The target is a TetR family transcriptional regulator from Halobacteriales: MGTEGDAGNSASEGDTGSGTATDAAGDTHEAIMGATYRALCEHGYADLTMQDIADEFDKSRSLLHYHYDTKEDLLLAFVDQMVGWIGDRLAETETDEPLPRLAEYVDRFVIEPDESDRQTFAVAIAELRVQAVHHPQFREKLQAHYERNVETVADILADGIEAGVFRDVDPERVGEAIYTAMVGARTYQVTLGAADATRRMRDAIAEFVIRELLVADRDVPEYVG

The starting design is a 63-residue minibinder: SSDKDKMLEFSKKFFNEAAEEEKKKTGIKDSGEAAAAVFRNAFKDGNIEAIIAVLIIEILYFP

Co-folded model of the target and the binder:
């Protein structure tokens, strides 16, 4: 919205009152996220330094260091911003109908044998989850991601219960069971060579969980056929 | 936004290249094994950048 910036810009005074300070804080956060992004693009992950980020920052270097003592602190805050954003992205869907939404969500876990890049990333994520046992700040980020995914499934279930599509169940408990089962199948597929484990788990969830959720005897949507 | 999409693609490229380099250096043939080794080394060496890249992939690419 341009009204805040325009008002501050036209004043050109040094008025740093609560309103101006709030606008400046928002501008500072946006500038730091932008500087971090540009520094990552220029230097890559492996060579990135706090100085590289500061060089992209269009405000004082002292202001950057006032907020973040180390590169690690800054990058963790950058991840926090990304975690905060993901909730909005998970809410995007191609359909408002709860049953197809649930089926589509579960189907996204399926890793086909020829998707070698997806398999590689899933192995890295499994290793990250193991390592998080010993690294509380990374465990916290993964926990936030987990909670947002369970919330997404629970919201789909709650919508379906309200619409009379799903029978009255605890949406958080069922959502957690679905999410955890799919993550487990993904992990087994890529770390233990359990071929097609994600496809088999999707099919089992469709047959034994989603079908049992339905108020009427409905077929599970298109991708079960 | 386009910035988030670019960050995801950069993170994926970073990790794929690191895994390929690891395969060449160690003789590991399996890309998943190489990726795990890259990541384990990042934790061992305190390489927060590599860890952040995989967190971004987890957050933005996987449900």
């Amino acid at each position: 919205m341009g009204t805040e910036g325009d008002a501050g810009n036209s004043a050109s005074e040094g008025d740093t009152g609560s309103g101006t300070a709030t606008d400046a804080a928002g501008d500072t956060h946006e500038a730091i996220m932008g500087a971090t992004y540009r520094a990552l693009c220029e230097h890559g992950y492996a060579d990135l330094t706090m100085q590289d980020i500061a060089d992209e920052f269009d405000k004082s270097r002292s202001l950057l260091h006032y907020h973040y003592d180390t590169k690690e602190d800054l990058l963790l805050a950058f991840v926090d911003q990304m975690v905060g954003w993901i909730g909005d992205r998970l809410a995007e869907t191609e359909t408002d109908e709860p049953l197809p939404r649930l089926a589509e969500y579960v189907d996204r876990f399926v890793i086909e044998p020829d998707e070698s890049d997806r398999q590689t990333f899933a192995v890295a994520i499994a290793e990250l989850r193991v390592q998080a046992v010993h690294h509380p700040q990374f465990r916290e980020k993964l926990q936030a991601h987990y909670e947002r995914n369970v919330e997404t499934v629970a919201d789909i279930l709650a919508d379906g219960i309200e619409a009379g599509v799903f029978r009255d169940v605890d949406p958080e408990r069922v959502g957690e069971a679905i999410y955890t089962a799919m993550v487990g199948a993904r992990t087994y597929q890529v770390t233990l060579g359990a071929a097609d484990a994600t496809r088999r788990m999707r099919d089992a969830i469709a047959e034994f969980v989603i079908r049992e959720l339905l108020v009427a005897d409905r077929d599970v949507p298109e991708y079960v056929g | 936004s386009s910035d988030k999409d670019k960050m995801l693609e950069f993170s994926k490229k970073f990790f794929n290249e690191a895994a390929e380099e690891e395969k060449k250096k160690t003789g590991i043939k399996d890309s998943g094994e190489a990726a795990a080794a890259v990541f384990r080394n990042a934790f061992k060496d305190g390489n927060i950048e590599a860890i952040i890249a995989v967190l971004i992939i987890e957050i933005l690419y996987f449900p």

The site is mostly helical and hydrophobic. Binder helix 1 lies against the target's Tyr37, Tyr45 and Phe121, while helix 2 meets its Glu127 and Leu128. Helix 3 runs among the target's Val79, Met82, Ile125 and Phe138, then ends in a short loop near its Arg186.

All structures and outcomes here are computed, so statements about binding are predictions from a modelled interface, not measurements. Each design carries one mutation and is compared with the working design, the best so far.

## Val54 to Arg

What happens when Val54, in helix 3, becomes Arg? Predicted binding is far weaker, and the starting design stays. Valine nestles against the target's Ala124, Ile125 and Leu128, whereas the arginine design cannot be placed reliably on the target. A long, charged side chain probably finds neither room nor a partner in this nonpolar patch.

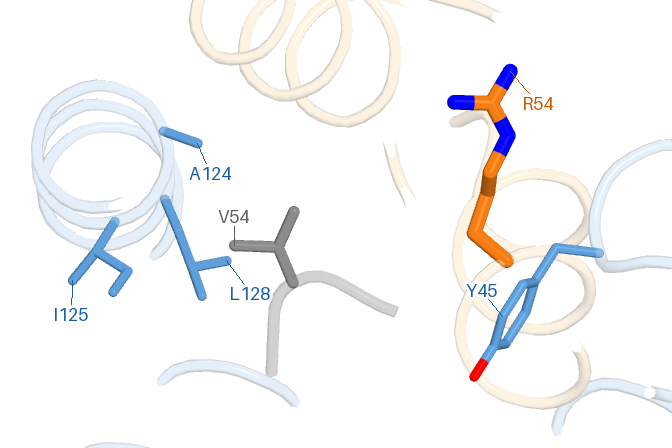
Val54 to Arg, laid onto the earlier pose, with the old side chain gray, the new one orange, and target Tyr45, Ala124, Ile125 and Leu128 blue. These views use one predicted model apiece and draw its polar contacts as dashes; the text counts only contacts that most of the models share.

## Glu58 to Ser

How does the same helix respond to changing Glu58 to Ser? Predicted binding is much weaker, so glutamate remains. It forms a salt bridge with the target's Arg129 and rests against its Ile125, Leu142 and His145. With serine, no trustworthy arrangement emerges, plausibly because both the reach and the negative charge are gone.

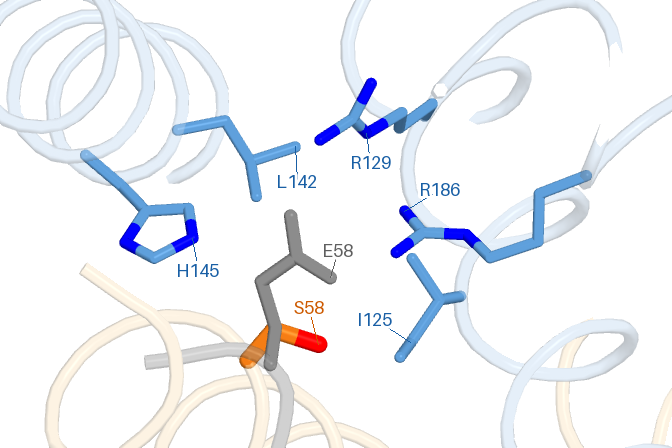
Glu58 to Ser, overlaid on the earlier pose near target Arg129, His145 and Arg186.

## Gly32 to Met

What comes of adding a side chain in helix 2, with Gly32 to Met? Predicted binding is about the same, and glycine is retained. Glycine only grazes the target's Thr120 and Val123, while methionine lies against its Gln119, Val123 and Val190. Contacts elsewhere are both gained and lost, so the added packing may be offset.

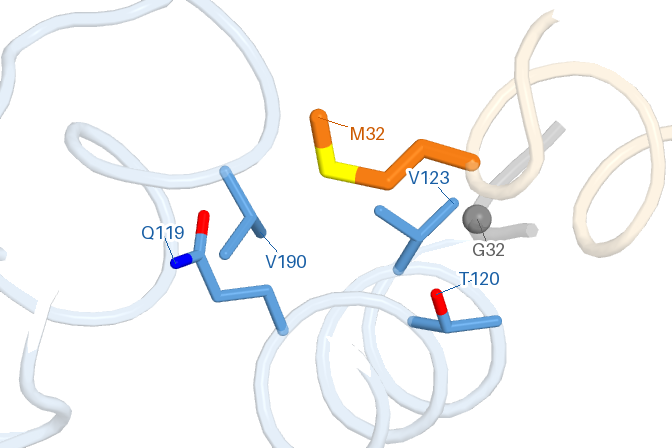
Gly32 to Met beside target Gln119, Thr120, Val123 and Val190.

## Ile57 to Tyr

Does a ring suit helix 3, as in Ile57 to Tyr? This design has weaker predicted binding and is set aside. Isoleucine leans on the target's Phe121. Tyrosine could in principle stack with that ring, but its design has no dependable pose, suggesting that the extra bulk is hard to accommodate.

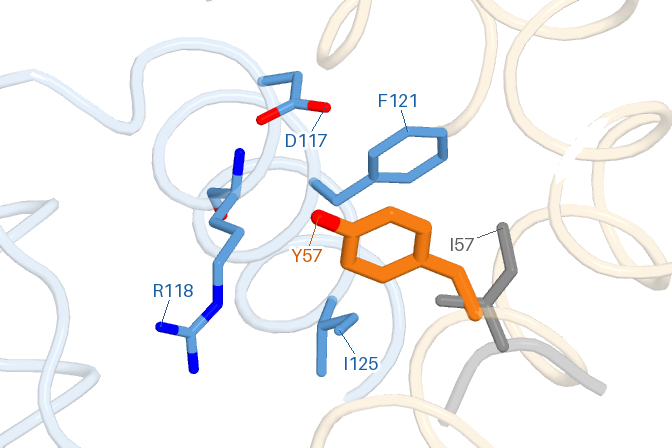
Ile57 to Tyr with target Asp117, Arg118, Phe121 and Ile125.

## Ala19 to Ile

What about enlarging Ala19 to Ile in helix 1? Predicted binding is stronger, and Ile19 enters the working design. Alanine has no consistent contact, while isoleucine just brushes the target's Thr120. A little more nonpolar surface at the edge of the site may help, although so light a touch hardly explains the gain.

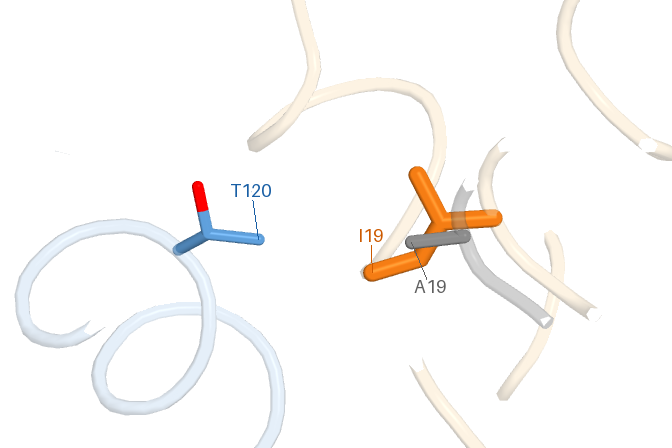
Ala19 to Ile near target Thr120.

## Phe62 to Ile

Which way does Phe62 to Ile, in the terminal loop, move the prediction? Predicted binding becomes far stronger, and Ile62 is carried forward with Ile19. Phenylalanine touches the target's Arg118, Phe121, Ala122, Ile125 and Arg186; isoleucine keeps only Phe121. Among other shifts, binder Asp5 gains a salt bridge to target Arg89, while binder Arg40 loses its bridge to target Glu127. The smaller residue may let the whole binder settle better, even though it touches less itself.

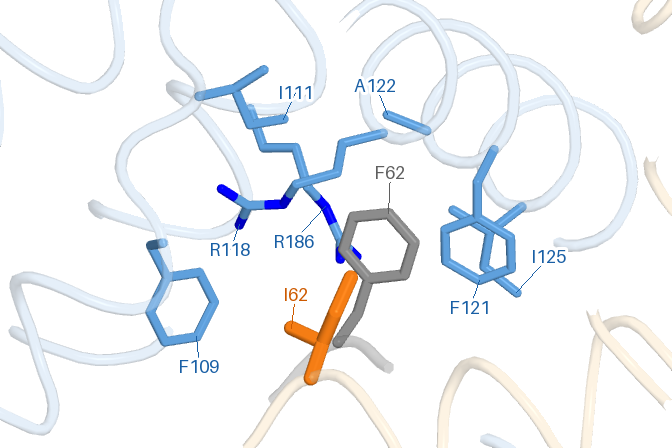
Phe62 to Ile among target Phe109, Arg118, Phe121, Ile125 and Arg186.

## Met7 to Ile

How does a branched side chain fare in helix 1, with Met7 to Ile? The result is weaker predicted binding, so Met7 stays. Both residues meet the target's Tyr37 and Phe78, but isoleucine trades its Leu40 for Cys41, and binder Asp5 loses its salt bridge. Methionine's longer, flexible chain probably follows this surface more closely.

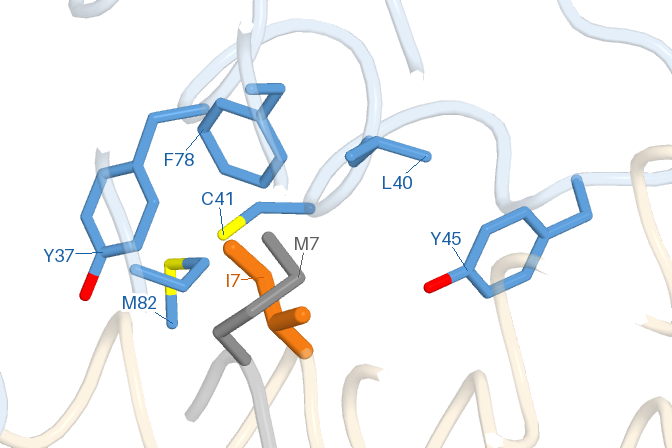
Met7 to Ile against target Tyr37, Leu40, Cys41 and Phe78.

## Leu55 to Ala

What follows from trimming Leu55 to Ala in helix 3? Predicted binding is far weaker, and leucine is kept. It fits among the target's Val79, Phe138 and Leu142, whereas alanine only skims Val79 and Phe138. The lone methyl group likely leaves a hydrophobic hollow unfilled.

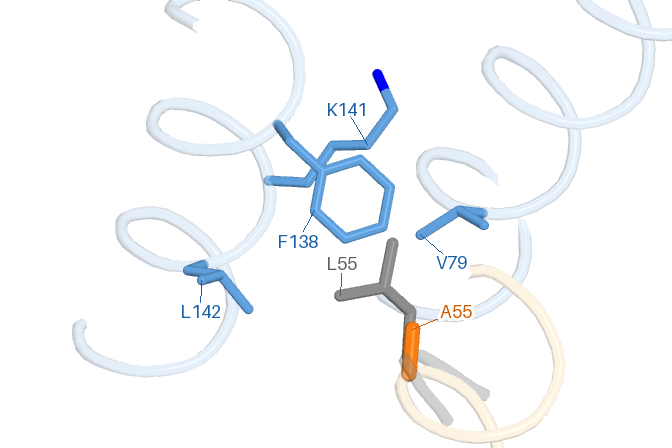
Leu55 to Ala with target Val79, Phe138, Lys141 and Leu142.

## Ile19 to His

Back in helix 1, what does Ile19 to His do? It makes predicted binding much weaker, so Ile19 holds. In this comparison both side chains rest on the target's Thr120, and the contacts do not account for the difference. Since isoleucine also outperforms alanine, the position may prefer a sizeable aliphatic group.

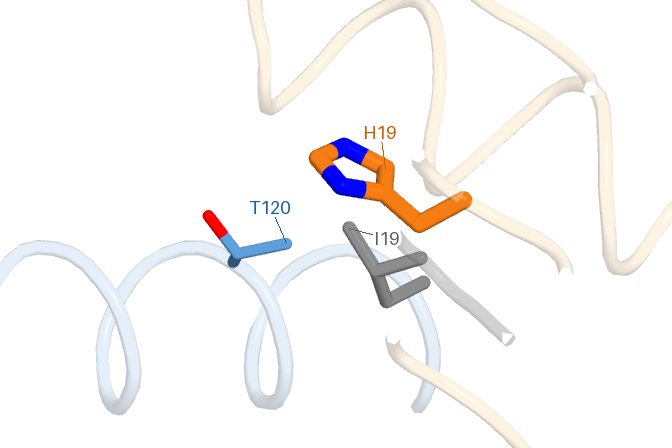
Ile19 to His beside target Thr120.

## Ile62 to Tyr

How does the loop take to a ring that can hydrogen-bond, with Ile62 to Tyr? Predicted binding is far weaker, and isoleucine stays. Tyrosine leaves the target's Phe121 for its Arg108, Phe109 and Arg186, adding a hydrogen bond to Arg118 and backbone hydrogen bonds with His145 and Asn149. Meanwhile, binder Asp5, Ala35 and Val54 lose contacts. With phenylalanine also trailing isoleucine, a likely reading is that a ring here compromises the fit elsewhere.

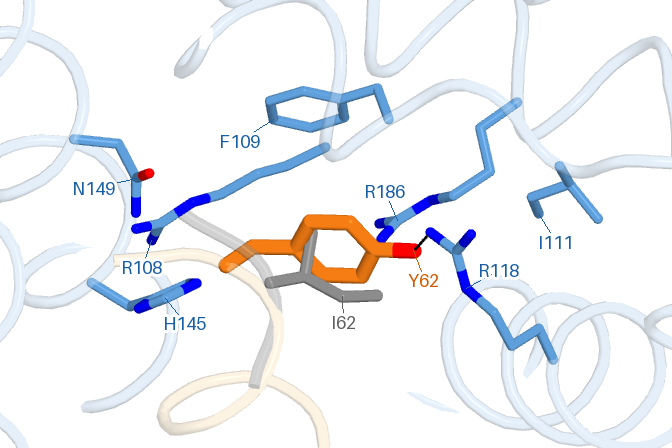
Ile62 to Tyr among target Arg108, Phe109, Arg118, His145, Asn149 and Arg186.

## Glu58 to Leu

What if helix 3 exchanges charge for nonpolar bulk, through Glu58 to Leu? Much weaker predicted binding leaves the working design unchanged. Glutamate now pairs with the target's Arg129 and Arg186 while touching its Phe121, Ile125 and His145. The leucine design finds no convincing placement, which suggests that packing cannot replace a counter-charge for those arginines.

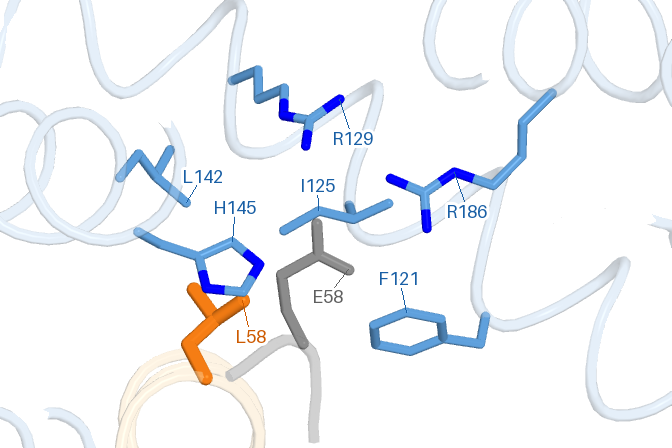
Glu58 to Leu, superimposed on the earlier pose near target Ile125, Arg129, His145 and Arg186.

## Phe14 to Gln

Is a polar residue welcome in helix 1, as in Phe14 to Gln? Predicted binding is far weaker, so the ring is retained. Phenylalanine covers the target's Tyr45 and Ala46, while glutamine reaches only Tyr45. A broad nonpolar face probably shields this target loop better than a flexible amide does.

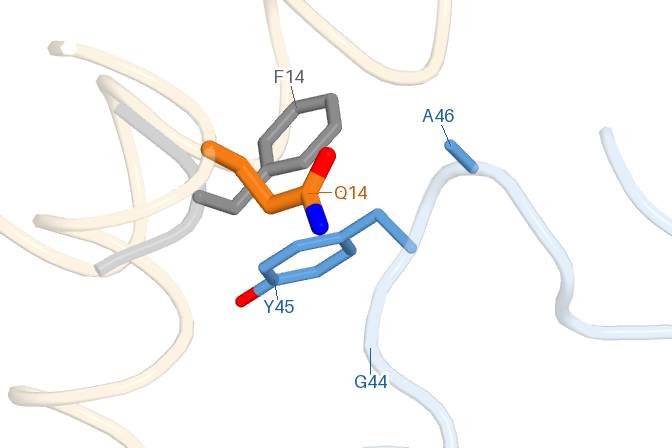
Phe14 to Gln next to target Gly44, Tyr45 and Ala46.

## Arg40 to Tyr

Where does Arg40 to Tyr, in helix 2, lead? It gives much weaker predicted binding, and arginine remains. Both residues lie against the target's Glu127, but only arginine complements its charge. Lost attraction is a reasonable inference, though the salt bridge appears in only some models and is absent from the working design in this comparison.

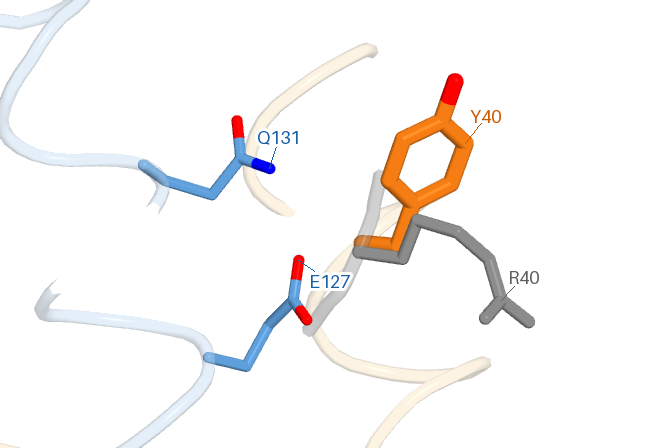
Arg40 to Tyr facing target Glu127 and Gln131.

## Glu58 to Gly

And what of removing a side chain altogether, with Glu58 to Gly? Predicted binding is far weaker, so Glu58 stays in helix 3. Glycine offers nothing to pair with the target's Arg129 and Arg186, and the binder's position becomes uncertain. Glycine may also loosen the helix, but the loss it shares with serine and leucine is the negative charge.

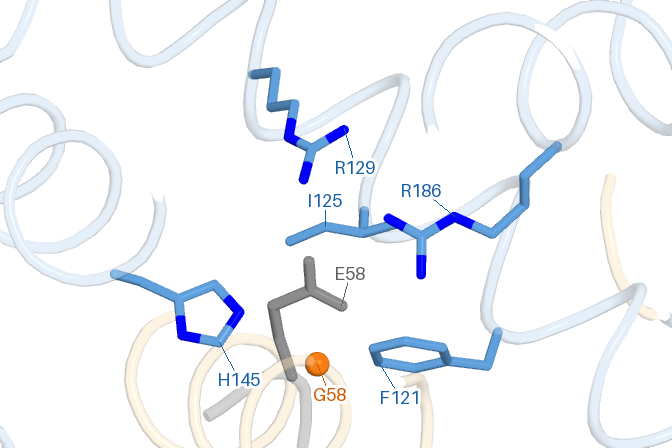
Glu58 to Gly, set on the earlier pose near target Arg129, His145 and Arg186.

## Ile59 to Tyr

One position along, how does Ile59 to Tyr turn out? Predicted binding is weaker, and the mutation is dropped. Isoleucine contacts the target's Met82, Val83 and His145. Tyrosine gives up Met82, adds the target's Val79 and Ile86, and hydrogen-bonds to the backbone of its Lys141. Binder Ala35 and Val54 lose contacts, however, so making room for the ring may disturb other packing.

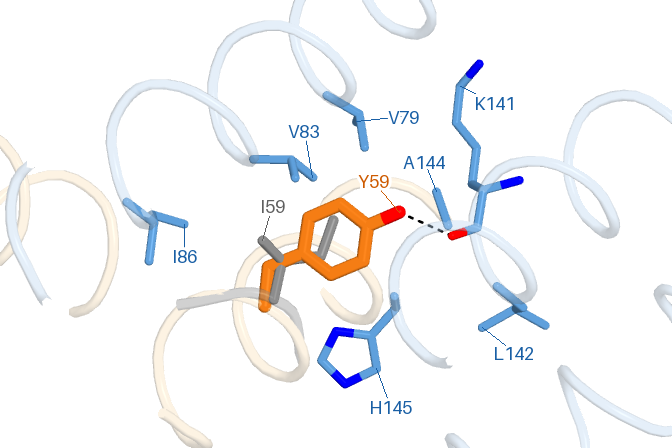
Ile59 to Tyr among target Val79, Val83, Ile86, Lys141 and His145.

## Ser11 to Ala

What is the effect of deleting a hydroxyl from helix 1, through Ser11 to Ala? The design shows far weaker predicted binding, and serine is kept. Serine both touches and hydrogen-bonds to the target's Tyr45, whereas alanine makes no lasting contact. Alanine generally favors helices, but that apparently cannot make up for this polar interaction.

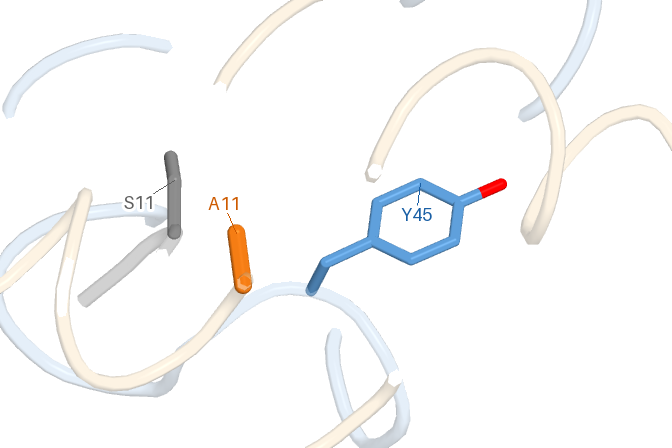
Ser11 to Ala beside target Tyr45.

## Asp5 to Phe

Near the start of helix 1, what does Asp5 to Phe bring? Predicted binding is much weaker, so aspartate stays. Its salt bridge with the target's Arg89 disappears, and phenylalanine finds no regular partner. The mutation probably swaps a useful charge for an exposed hydrophobic ring, although the bridge comes and goes among other designs too.

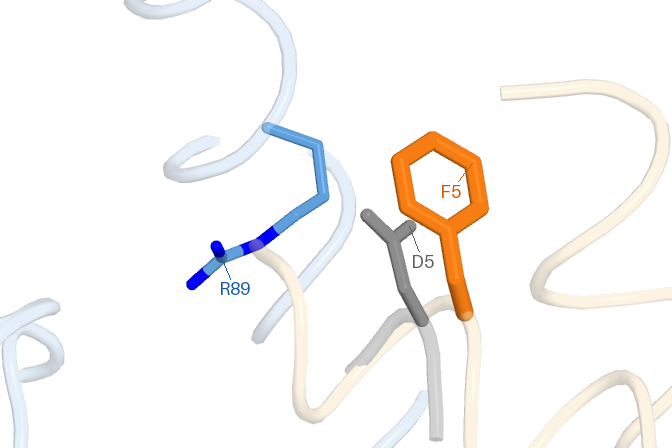
Asp5 to Phe near target Arg89.

## Phe39 to Met

How does a flexible chain compare with a ring in helix 2, with Phe39 to Met? Predicted binding is stronger, and Met39 joins the working design. Both residues meet the target's Ala124, Glu127 and Leu128, so their partners alone do not explain the gain. Methionine may mold to that surface more easily. Elsewhere, binder Asn16 regains contact with target Phe121, while binder Phe15, Ala35 and Pro63 lose contacts.

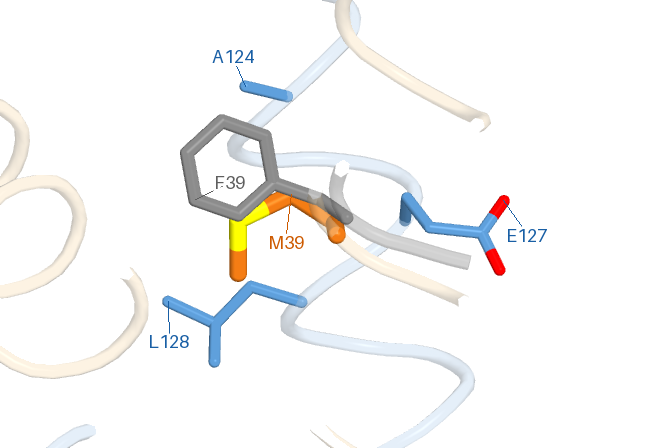
Phe39 to Met against target Ala124, Glu127 and Leu128.

## What the predictions favor

The best design overall combines Ala19 to Ile, Phe62 to Ile and Phe39 to Met, and its predicted binding is far stronger than the starting design's, with a confidently modelled interface.

Its sequence is: SSDKDKMLEFSKKFFNEAIEEEKKKTGIKDSGEAAAAVMRNAFKDGNIEAIIAVLIIEILYIP

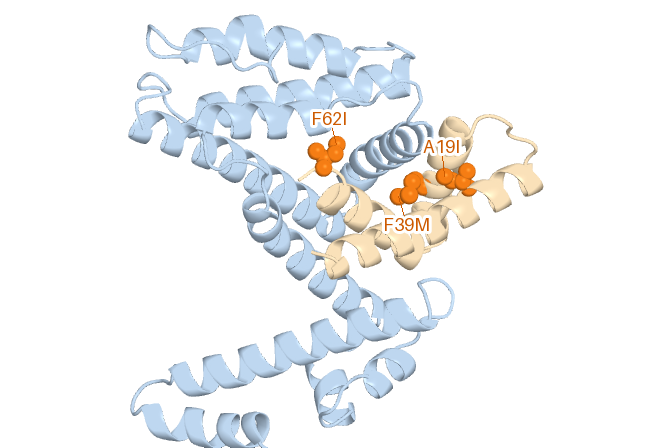
The whole final complex, with the target pale blue, the binder pale orange, and side chains that differ from the start as orange spheres.

The predictions favor an aliphatic face on binder helix 3, sized to the target's hydrophobic surface: Val54, Leu55, Ile57 and Ile59. Within that face they favor a negative charge, Glu58, near the target's Arg129 and Arg186. Serine, leucine and glycine all fall far short there.

On binder helix 1, they favor flexible Met7, the hydroxyl of Ser11 and the ring of Phe14, gathered around the target's Tyr45, along with aliphatic Ile19 at the edge. Binder Asp5 and Arg40 offer charges complementary to the target's Arg89 and Glu127, even though their salt bridges vary between models. At binder positions 39 and 62, methionine and isoleucine, respectively, are preferred to the rings tried.

The predictions argue against a bulky charge at binder position 54, a tiny side chain at 55, histidine at 19, tyrosine at 57, 59 or 62, and removing the polar groups at 5, 11, 40 or 58. For this target, they favor a side chain of fitting size and chemistry over one that simply touches more residues.